The binder covers a largely helical face of the target, a PAP2 superfamily protein from Actinomycetota. Much of this surface is nonpolar, lined with alanines, branched aliphatic side chains and phenylalanines, and a loop bearing histidine and glutamate lies at one end. The starting design lays two helices along it, with their connecting loop beside the target's loop. All structures and binding effects here are computed estimates that only experiments could confirm.

Target: MIDIQEFFTPFDERIDKFFLPLRDIPAANQILFAASNVADHSLIWFTLAAARGVRKGGASYATRAAFALLAESVLVNMGIKTIFRRKRPEWEGERPHEIRQPLTSSFPSGHASAAFTSLIILGDNDRLWPIYLGLALLIAPSRIHVRMHHASDVLAGAMVGIGYGMLIKKVFPISKSIKID

Starting binder: SEEEKKELEFGRKFIESRIKMVEEILEDMEKNPEKYQHVKLNYAIYTIFKKVLEYALKVVKEWEKEAAQ

Co-folded model of the target and the binder:
Amino acid sequence: MIDIQEFFTPFDERIDKFFLPLRDIPAANQILFAASNVADHSLIWFTLAAARGVRKGGASYATRAAFALLAESVLVNMGIKTIFRRKRPEWEGERPHEIRQPLTSSFPSGHASAAFTSLIILGDNDRLWPIYLGLALLIAPSRIHVRMHHASDVLAGAMVGIGYGMLIKKVFPISKSIKID
Amino acid sequence: SEEEKKELEFGRKFIESRIKMVEEILEDMEKNPEKYQHVKLNYAIYTIFKKVLEYALKVVKEWEKEAAQ
Repeated sequence: MIDIQEFFTPFDERIDKFFLPLRDIPAANQILFAASNVADHSLIWFTLAAARGVRKGGASYATRAAFALLAESVLVNMGIKTIFRRKRPEWEGERPHEIRQPLTSSFPSGHASAAFTSLIILGDNDRLWPIYLGLALLIAPSRIHVRMHHASDVLAGAMVGIGYGMLIKKVFPISKSIKID
Repeated sequence: SEEEKKELEFGRKFIESRIKMVEEILEDMEKNPEKYQHVKLNYAIYTIFKKVLEYALKVVKEWEKEAAQ
């Protein structure tokens, strides 16, 4: 097991301080906790994949995305997280909203890796890719806000997700003969 | 083709499993209103997820029926 907490602490604390004012704003808590919750088990991404799959020309993209997301979850949760030991951040008192608290390593963020995998793979040849980007940029930082992951966990997760997504697109290409809309 | 039938079966079973997970989450929210009193936005979002998944399930089932002919 590798303990990386001491090497990233100054960066993580600086970014966490950026979220401090937001943690006192009820509207920000509702949005950011909801964003984290709806991305549990990649449900938002699987739902978006299903929606893409029934649009014209989308079935192959949805199938690739579903397999890639399942495999990515195994890679991160059974692979990368088992190598790294890291304690998740703490919230003083009670969190304002319910959130799932896994017992697995904090590093890397599974929500972030799934979000950016989905952006790359599901966004492939899809006019709706800006929506996927917006959701990824909401969901990934929300993990810092709710103090389930350090900023470095989220950054590493995003990098893993982007790299994995690009690899899958290269290894399993899909013809671009039909635009979705 | 046999590959198309397997892909459709995977899609149907996958969507069904996601619907079941969403239903379990919604049921938990309904049974434990005091636990979830501040997450009404999530209930609405998961309800939308269920509707989208159910529509996709209907479409995939129709494709399976066509592929079986």

Each step alters the binder and is compared with the current lead, initially the starting design. The first is p.Tyr36Phe + p.Tyr46Ile. Binder Tyr36, in the loop, rests against target Glu98, while Tyr46, on the second helix, packs on target Val38 and hydrogen-bonds to the backbone of target Asn37. The modelled interface deteriorates sharply, and no reliable binding arrangement emerges. Both changes remove a hydroxyl, and isoleucine cannot replace the bond to Asn37, a plausible cause that this pair does not isolate.

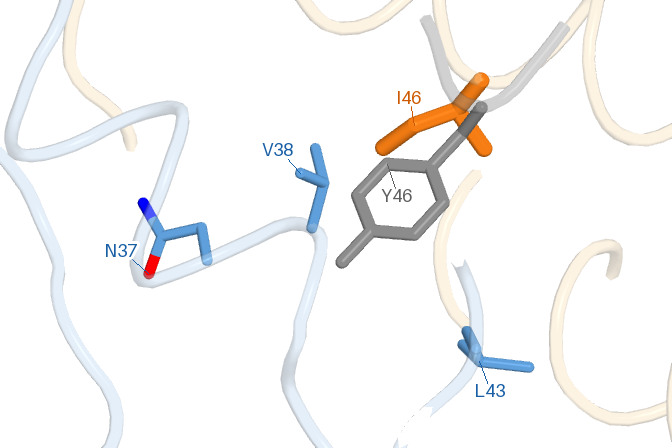
Close-up of p.Tyr46Ile with target Asn37, Val38 and Leu43, showing the old side chain in gray, the new one in orange and target residues in blue. Only one of the repeated predictions is pictured each time, with dashes for its possible hydrogen bonds; the text goes by what most predictions agree on, which may be fewer bonds.

In p.Asn42Leu + p.Ala56Leu, both positions lie on the second helix, where Asn42 touches target Ala34 and Ala56 touches target Ala50. The pair is computed to be highly unfavorable. The binder cannot be placed with confidence, so explanations are tentative: leucine may crowd the close alanine-to-alanine fit, or position 42 may need a polar group.

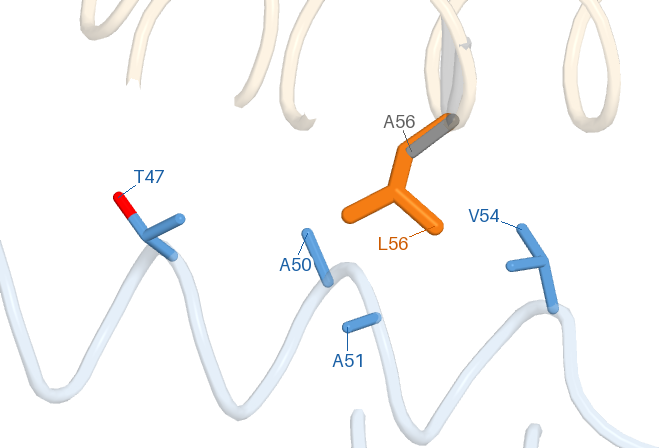
Close-up of p.Ala56Leu with target Thr47, Ala50, Ala51 and Val54.

The change p.Ile45Val shortens a second-helix side chain that packs against target Val38. The modelled interface deteriorates. Valine still reaches Val38, so the contacts alone do not explain the result; with one carbon fewer, it probably fills the space less completely.

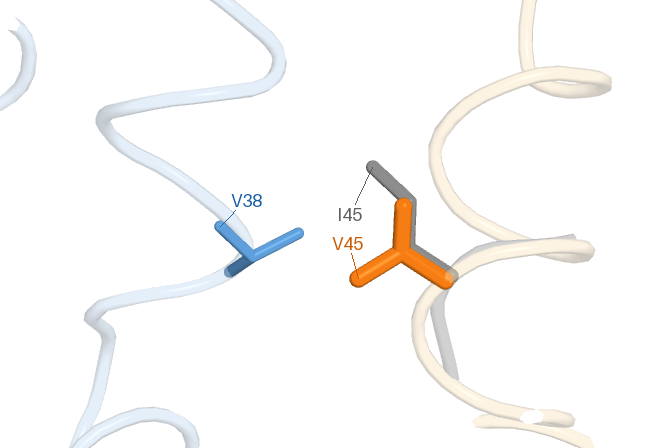
Close-up of p.Ile45Val with target Val38.

On the first helix, p.Phe10Arg + p.Met21Gly replaces Phe10, which lies against target Phe67, and Met21, which meets target His41 and Leu43. This step is computed to be very unfavorable and yields no dependable model of the complex. Arginine brings charge to a nonpolar patch, while glycine removes packing and tends to destabilize helices. Either could be responsible.

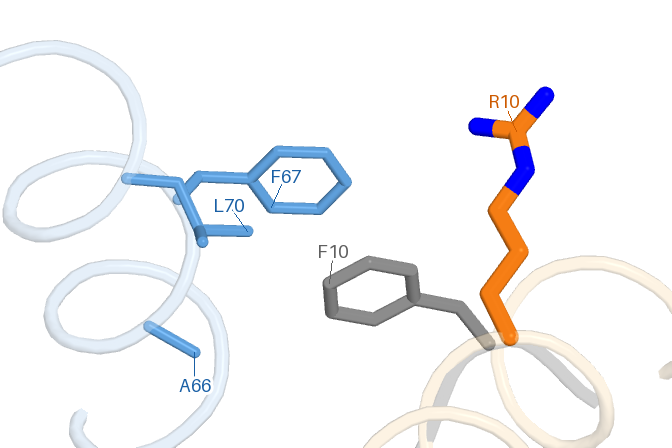
Close-up of p.Phe10Arg with target Ala66, Phe67 and Leu70.

With p.Phe10Thr + p.Val22Phe, the binder's contact with target Phe67 is altered again, along with first-helix Val22, which packs on target Leu43. The modelled interface deteriorates greatly, leaving the binder's position uncertain. Threonine is a poor helix former, and a phenyl ring may be too large for the space beside Leu43.

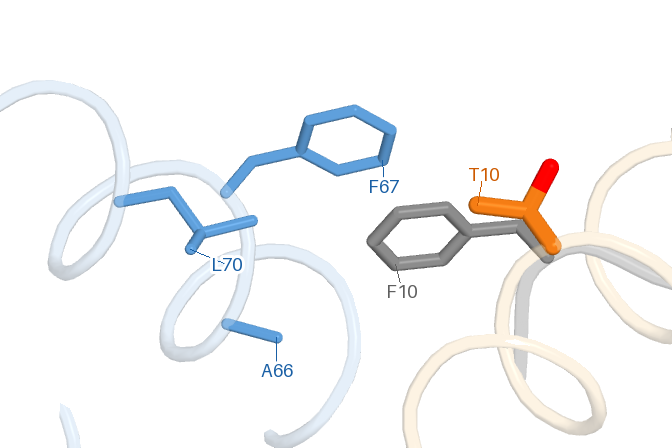
Close-up of p.Phe10Thr with target Ala66, Phe67 and Leu70.

Next, p.Phe14Met + p.Val22Phe combines the same change beside target Leu43 with one at first-helix Phe14, whose ring sits against target Phe46 and Ala66. The result is computed to be strongly unfavorable, again without a trustworthy complex. Phenylalanine at 22 is common to both steps, which makes it a suspect, although losing the ring at 14 may also matter.

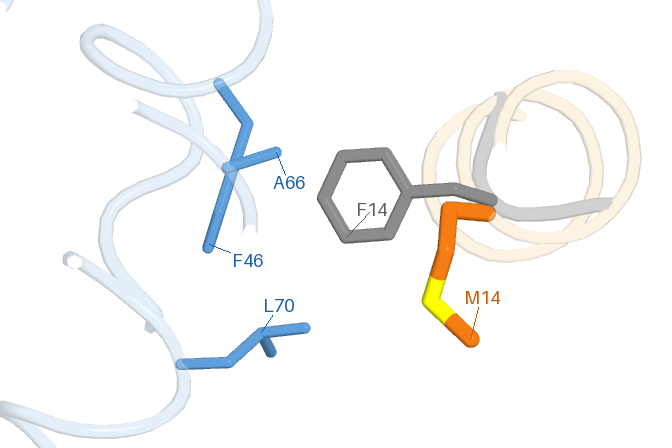
Close-up of p.Phe14Met with target Phe46, Ala66 and Leu70.

The step p.His38Tyr + p.Phe49Met involves the loop and the second helix. Binder His38 packs on target His97 and shares a backbone hydrogen bond with it, while Phe49 sits among target Val38, Leu43, Ile44 and Thr47. The modelled interface improves, and this variant becomes the current lead. Met49 keeps all of those neighbors. Tyr38 lies against target Asn29, Gln30 and Phe33, with a backbone hydrogen bond to target Glu98, and binder Asp28 gains a hydrogen bond to target His97. The larger loop ring may cover more surface and flexible methionine may settle better into the nonpolar cluster, but their contributions cannot be separated.

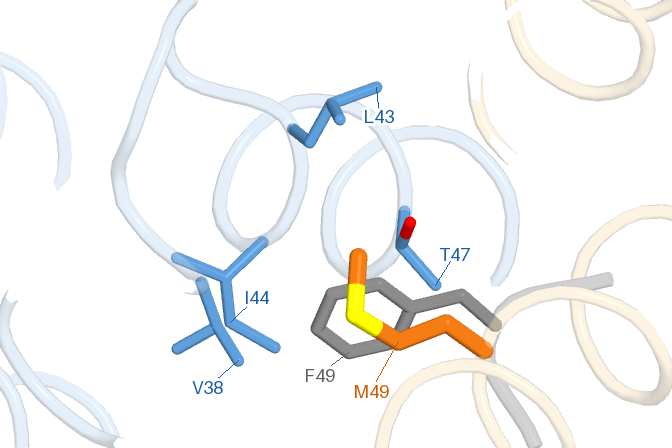
Close-up of p.Phe49Met with target Val38, Leu43, Ile44 and Thr47.

In p.Met21Trp + p.Tyr36His, the outgoing methionine touches target His41 and Leu43, and the tyrosine touches target His97 and Glu98. The combination is computed to be unfavorable. Trp21 retains only His41, His36 just grazes Glu98, and hydrogen bonds from binder Asp28, Lys35 and Tyr38 to the target loop disappear. Poorer packing at Leu43 and a loosened loop are both plausible causes.

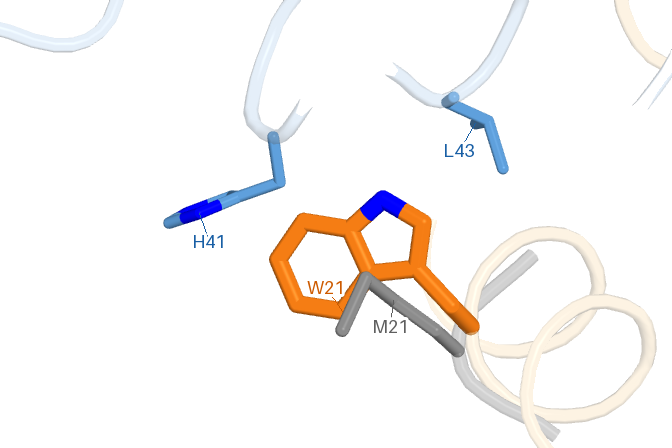
Close-up of p.Met21Trp with target His41 and Leu43.

The pair p.Ile25Asp + p.Tyr46Asn replaces first-helix Ile25, at the fringe of target Leu43, and the tyrosine that packs on target Asn37 and Val38 and bonds to the Asn37 backbone. The modelled interface deteriorates severely, and no convincing placement is found. Asparagine can form hydrogen bonds but probably lacks tyrosine's reach, while aspartate puts a charge into what is likely a nonpolar environment.

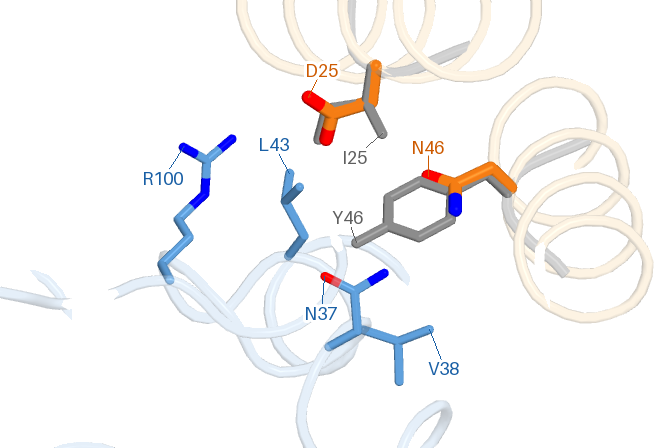
Close-up of p.Tyr46Asn + p.Ile25Asp with target Asn37, Val38, Leu43 and Arg100.

Taken alone, p.Tyr46Phe removes just the hydroxyl from that same binder residue, which bonds to the backbone of target Asn37. The effect is computed to be highly unfavorable. The ring still packs on target Asn37 and Val38, but the hydrogen bond is gone, as are those from binder Asp28 and Lys35 to target His97 and the contact of binder Arg18 with target Leu43. So large an effect from one oxygen suggests that the hydroxyl holds the binder in register, which also fits the results with isoleucine and asparagine.

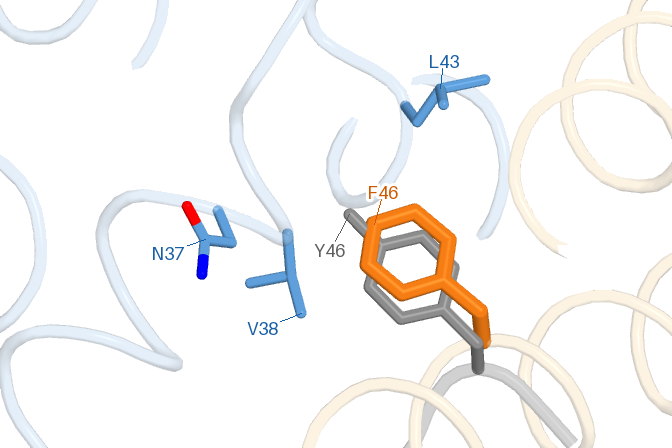
Close-up of p.Tyr46Phe with target Asn37, Val38 and Leu43.

In p.Tyr46Asn + p.Leu53Tyr, the tyrosine bonded to target Asn37 is exchanged together with second-helix Leu53, which rests on target Thr47. The modelled interface deteriorates drastically, with no credible docking. Losing Tyr46 could be enough to account for this, so little can be concluded about tyrosine at 53.

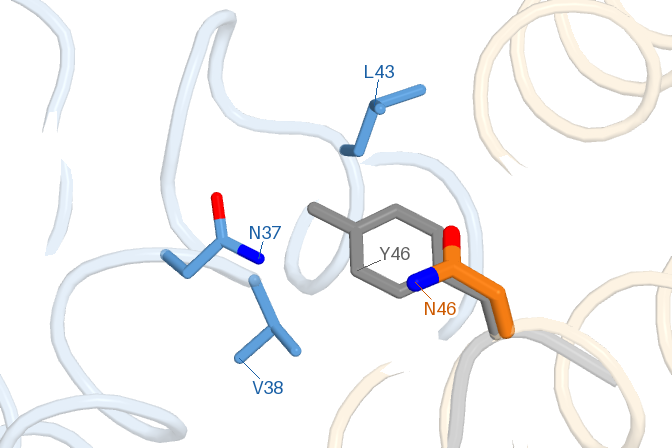
Close-up of p.Tyr46Asn with target Asn37, Val38 and Leu43.

Two positive charges are removed by p.Arg18Gln + p.Lys35Leu. First-helix Arg18 packs on target Leu43 and Phe46, and loop residue Lys35 lies against target His97, linked to it backbone to backbone. The modelled interface is essentially unchanged in quality, and the current lead stays. Gln18 keeps both packing partners and Leu35 keeps a backbone hydrogen bond to His97, while contacts elsewhere are both gained and lost. These positions appear to work here through packing and main-chain atoms more than through charge.

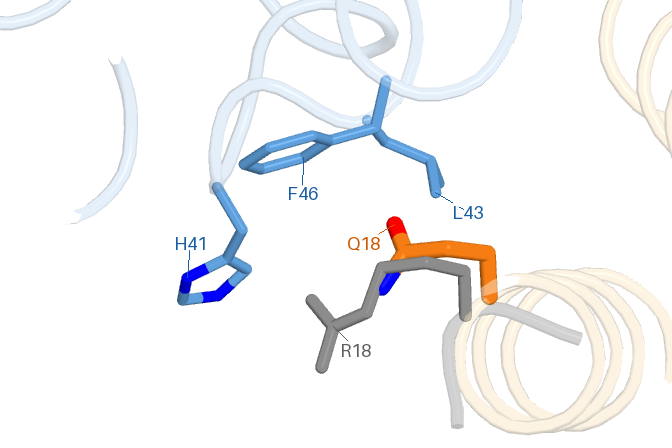
Close-up of p.Arg18Gln with target His41, Leu43 and Phe46.

The step p.Phe10Leu + p.Asn42His replaces the ring against target Phe67 and an asparagine that, in the current lead, hydrogen-bonds to target Asn37 and Glu98. It is computed to be favorable, and both changes are carried forward. Leu10 has no consistent target contact, whereas His42 packs on target Phe33, Ala34, Asn37 and His97 and hydrogen-bonds to Asn37 and His97. The loop contacts shift: binder Lys35 trades target His97 for a salt bridge with target Glu98, and binder Asp28 loses its His97 bond and sits near the like-charged Glu98. Histidine's mix of flat surface and polar nitrogens, which leucine at 42 lacked, may suit this junction, though neither change is tested alone. The ring at 10 is evidently dispensable in this combination.

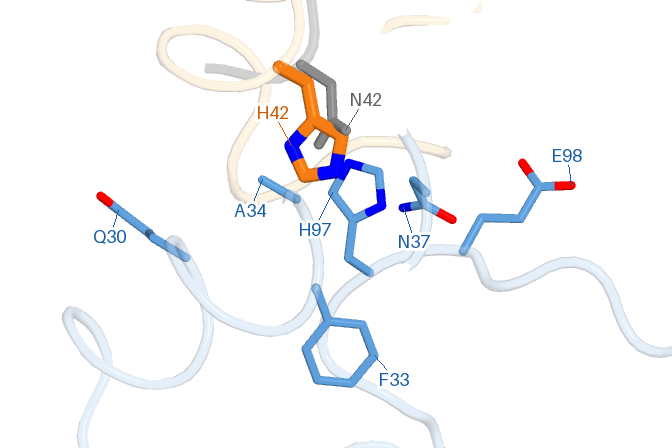
Close-up of p.Asn42His with target Gln30, Phe33, Ala34, Asn37, His97 and Glu98.

In p.Val22Tyr + p.Tyr46Phe, the valine packs on target Leu43, and the tyrosine now touches target Val38 and Leu43 and bonds to the backbones of target Asn37 and Val38. The modelled interface deteriorates steeply, and the binder has no well-defined position. Removing the hydroxyl was already costly by itself, and a ring at 22 may add crowding.

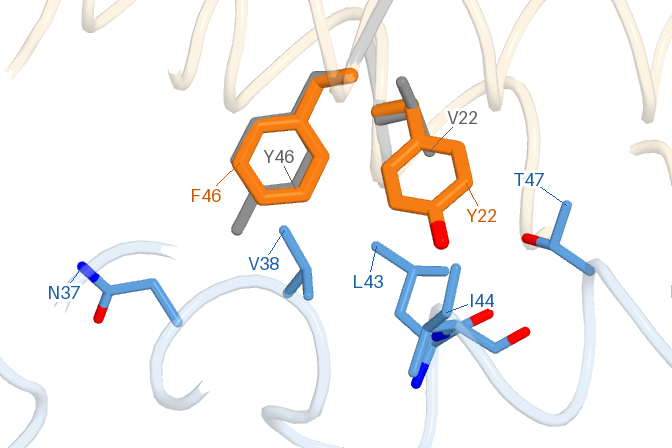
Close-up of p.Tyr46Phe + p.Val22Tyr with target Asn37, Val38, Leu43, Ile44 and Thr47.

The change p.Gly11Asn adds a side chain at a first-helix position with no regular target contact. The modelled interface improves, making this the current lead. Asn11 hydrogen-bonds to the backbones of target Ala59 and Thr63 and to the Thr63 side chain. Nearby, binder Glu7 gains a hydrogen bond to target Ser60 and packs on Ser60 and Thr63. The short amide seems to bridge a gap to available polar groups, securing this end of the helix; replacing glycine may also steady the helix itself.

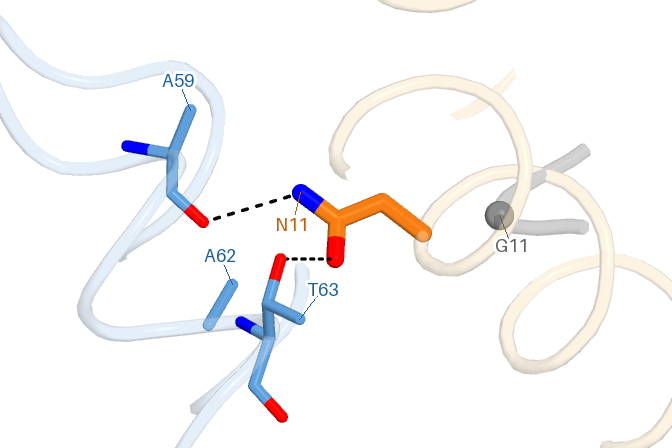
Close-up of p.Gly11Asn with target Ala59, Ala62 and Thr63.

With p.Val22Ala + p.Leu53His, the binder residues against target Leu43 and Thr47, respectively, are exchanged. The pair is computed to be very unfavorable. Ala22 no longer holds a contact, while His53 still meets Thr47. Binder Phe14 shifts from target Phe46 toward target Phe67 and Leu70, and binder Asn11 loses its bond to the target Thr63 backbone. A gap at 22 or a polar ring at 53 may disturb how the helices sit. Together with the aromatic variants, this hints that valine is about the size position 22 needs, though it is never changed alone.

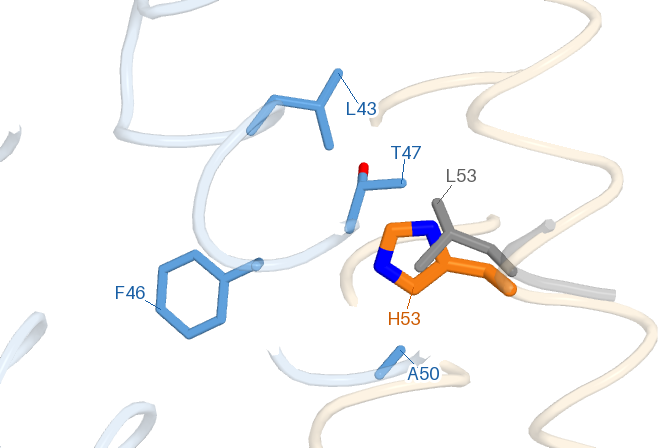
Close-up of p.Leu53His with target Leu43, Phe46, Thr47 and Ala50.

In p.Glu7Asp + p.Arg18Glu, binder Glu7 starts out bonded to target Ser60 and packed on Ser60 and Thr63. Binder Arg18 lies on target Leu43 and Phe46 and now also bonds to the backbone of target His41. The modelled interface deteriorates. Asp7 hydrogen-bonds to target Ser60 and Thr63, and Glu18 bonds to target Thr47 instead of His41. Meanwhile, binder Phe14 leaves target Phe46, Ala49 and Ala50 for Phe67 and Leu70. The new bonds may draw the helix away from better packing. Since glutamine at 18 was tolerated in an earlier pair, losing the positive charge is a less likely explanation than adding a negative one or shortening residue 7.

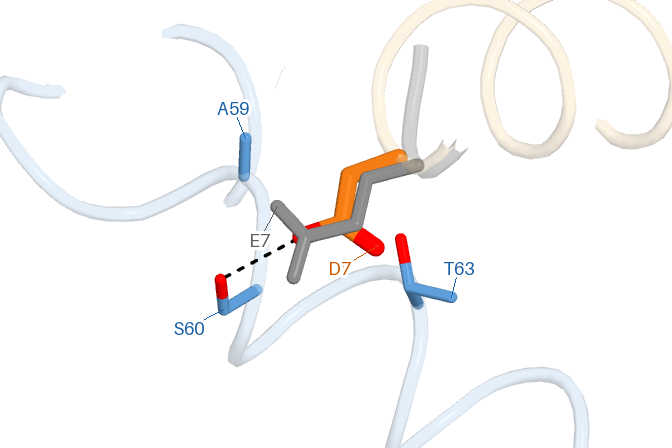
Close-up of p.Glu7Asp with target Ala59, Ser60 and Thr63.

The best design overall carries p.Phe10Leu + p.Gly11Asn + p.His38Tyr + p.Asn42His + p.Phe49Met. Its modelled interface improves greatly on the starting one and is predicted with confidence.

Final binder: SEEEKKELELNRKFIESRIKMVEEILEDMEKNPEKYQYVKLHYAIYTIMKKVLEYALKVVKEWEKEAAQ

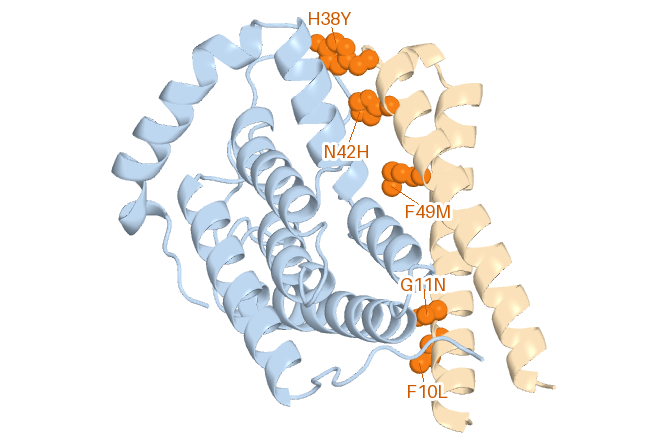
The whole final complex, with the target in pale blue, the binder in pale orange and the side chains that differ from the start as orange spheres.

Against this target, the predictions favor close nonpolar packing held in place by hydrogen bonds to the target's backbone. The clearest evidence comes from single changes: binder position 46 needs tyrosine to reach target Asn37, position 11 benefits from asparagine beside target Ala59 and Thr63, and position 45 prefers isoleucine to valine on target Val38.

Paired changes give more tentative support to the rest. Around target Leu43 and Thr47, the predictions favor medium-sized nonpolar residues in binder Met21, Val22, Met49 and Leu53, with Phe14 against target Phe46 and a small Ala56 facing target Ala50. Near target His97, they favor rings with polar groups, as in binder Tyr36, Tyr38 and His42. Position 10 accepts leucine, and positions 18 and 35 tolerate some neutral replacements. The changes to avoid are losing the hydroxyl at 46 and, less certainly, enlarging or shrinking residue 22, putting bulk at 21 or 56, and placing new charges against the nonpolar face.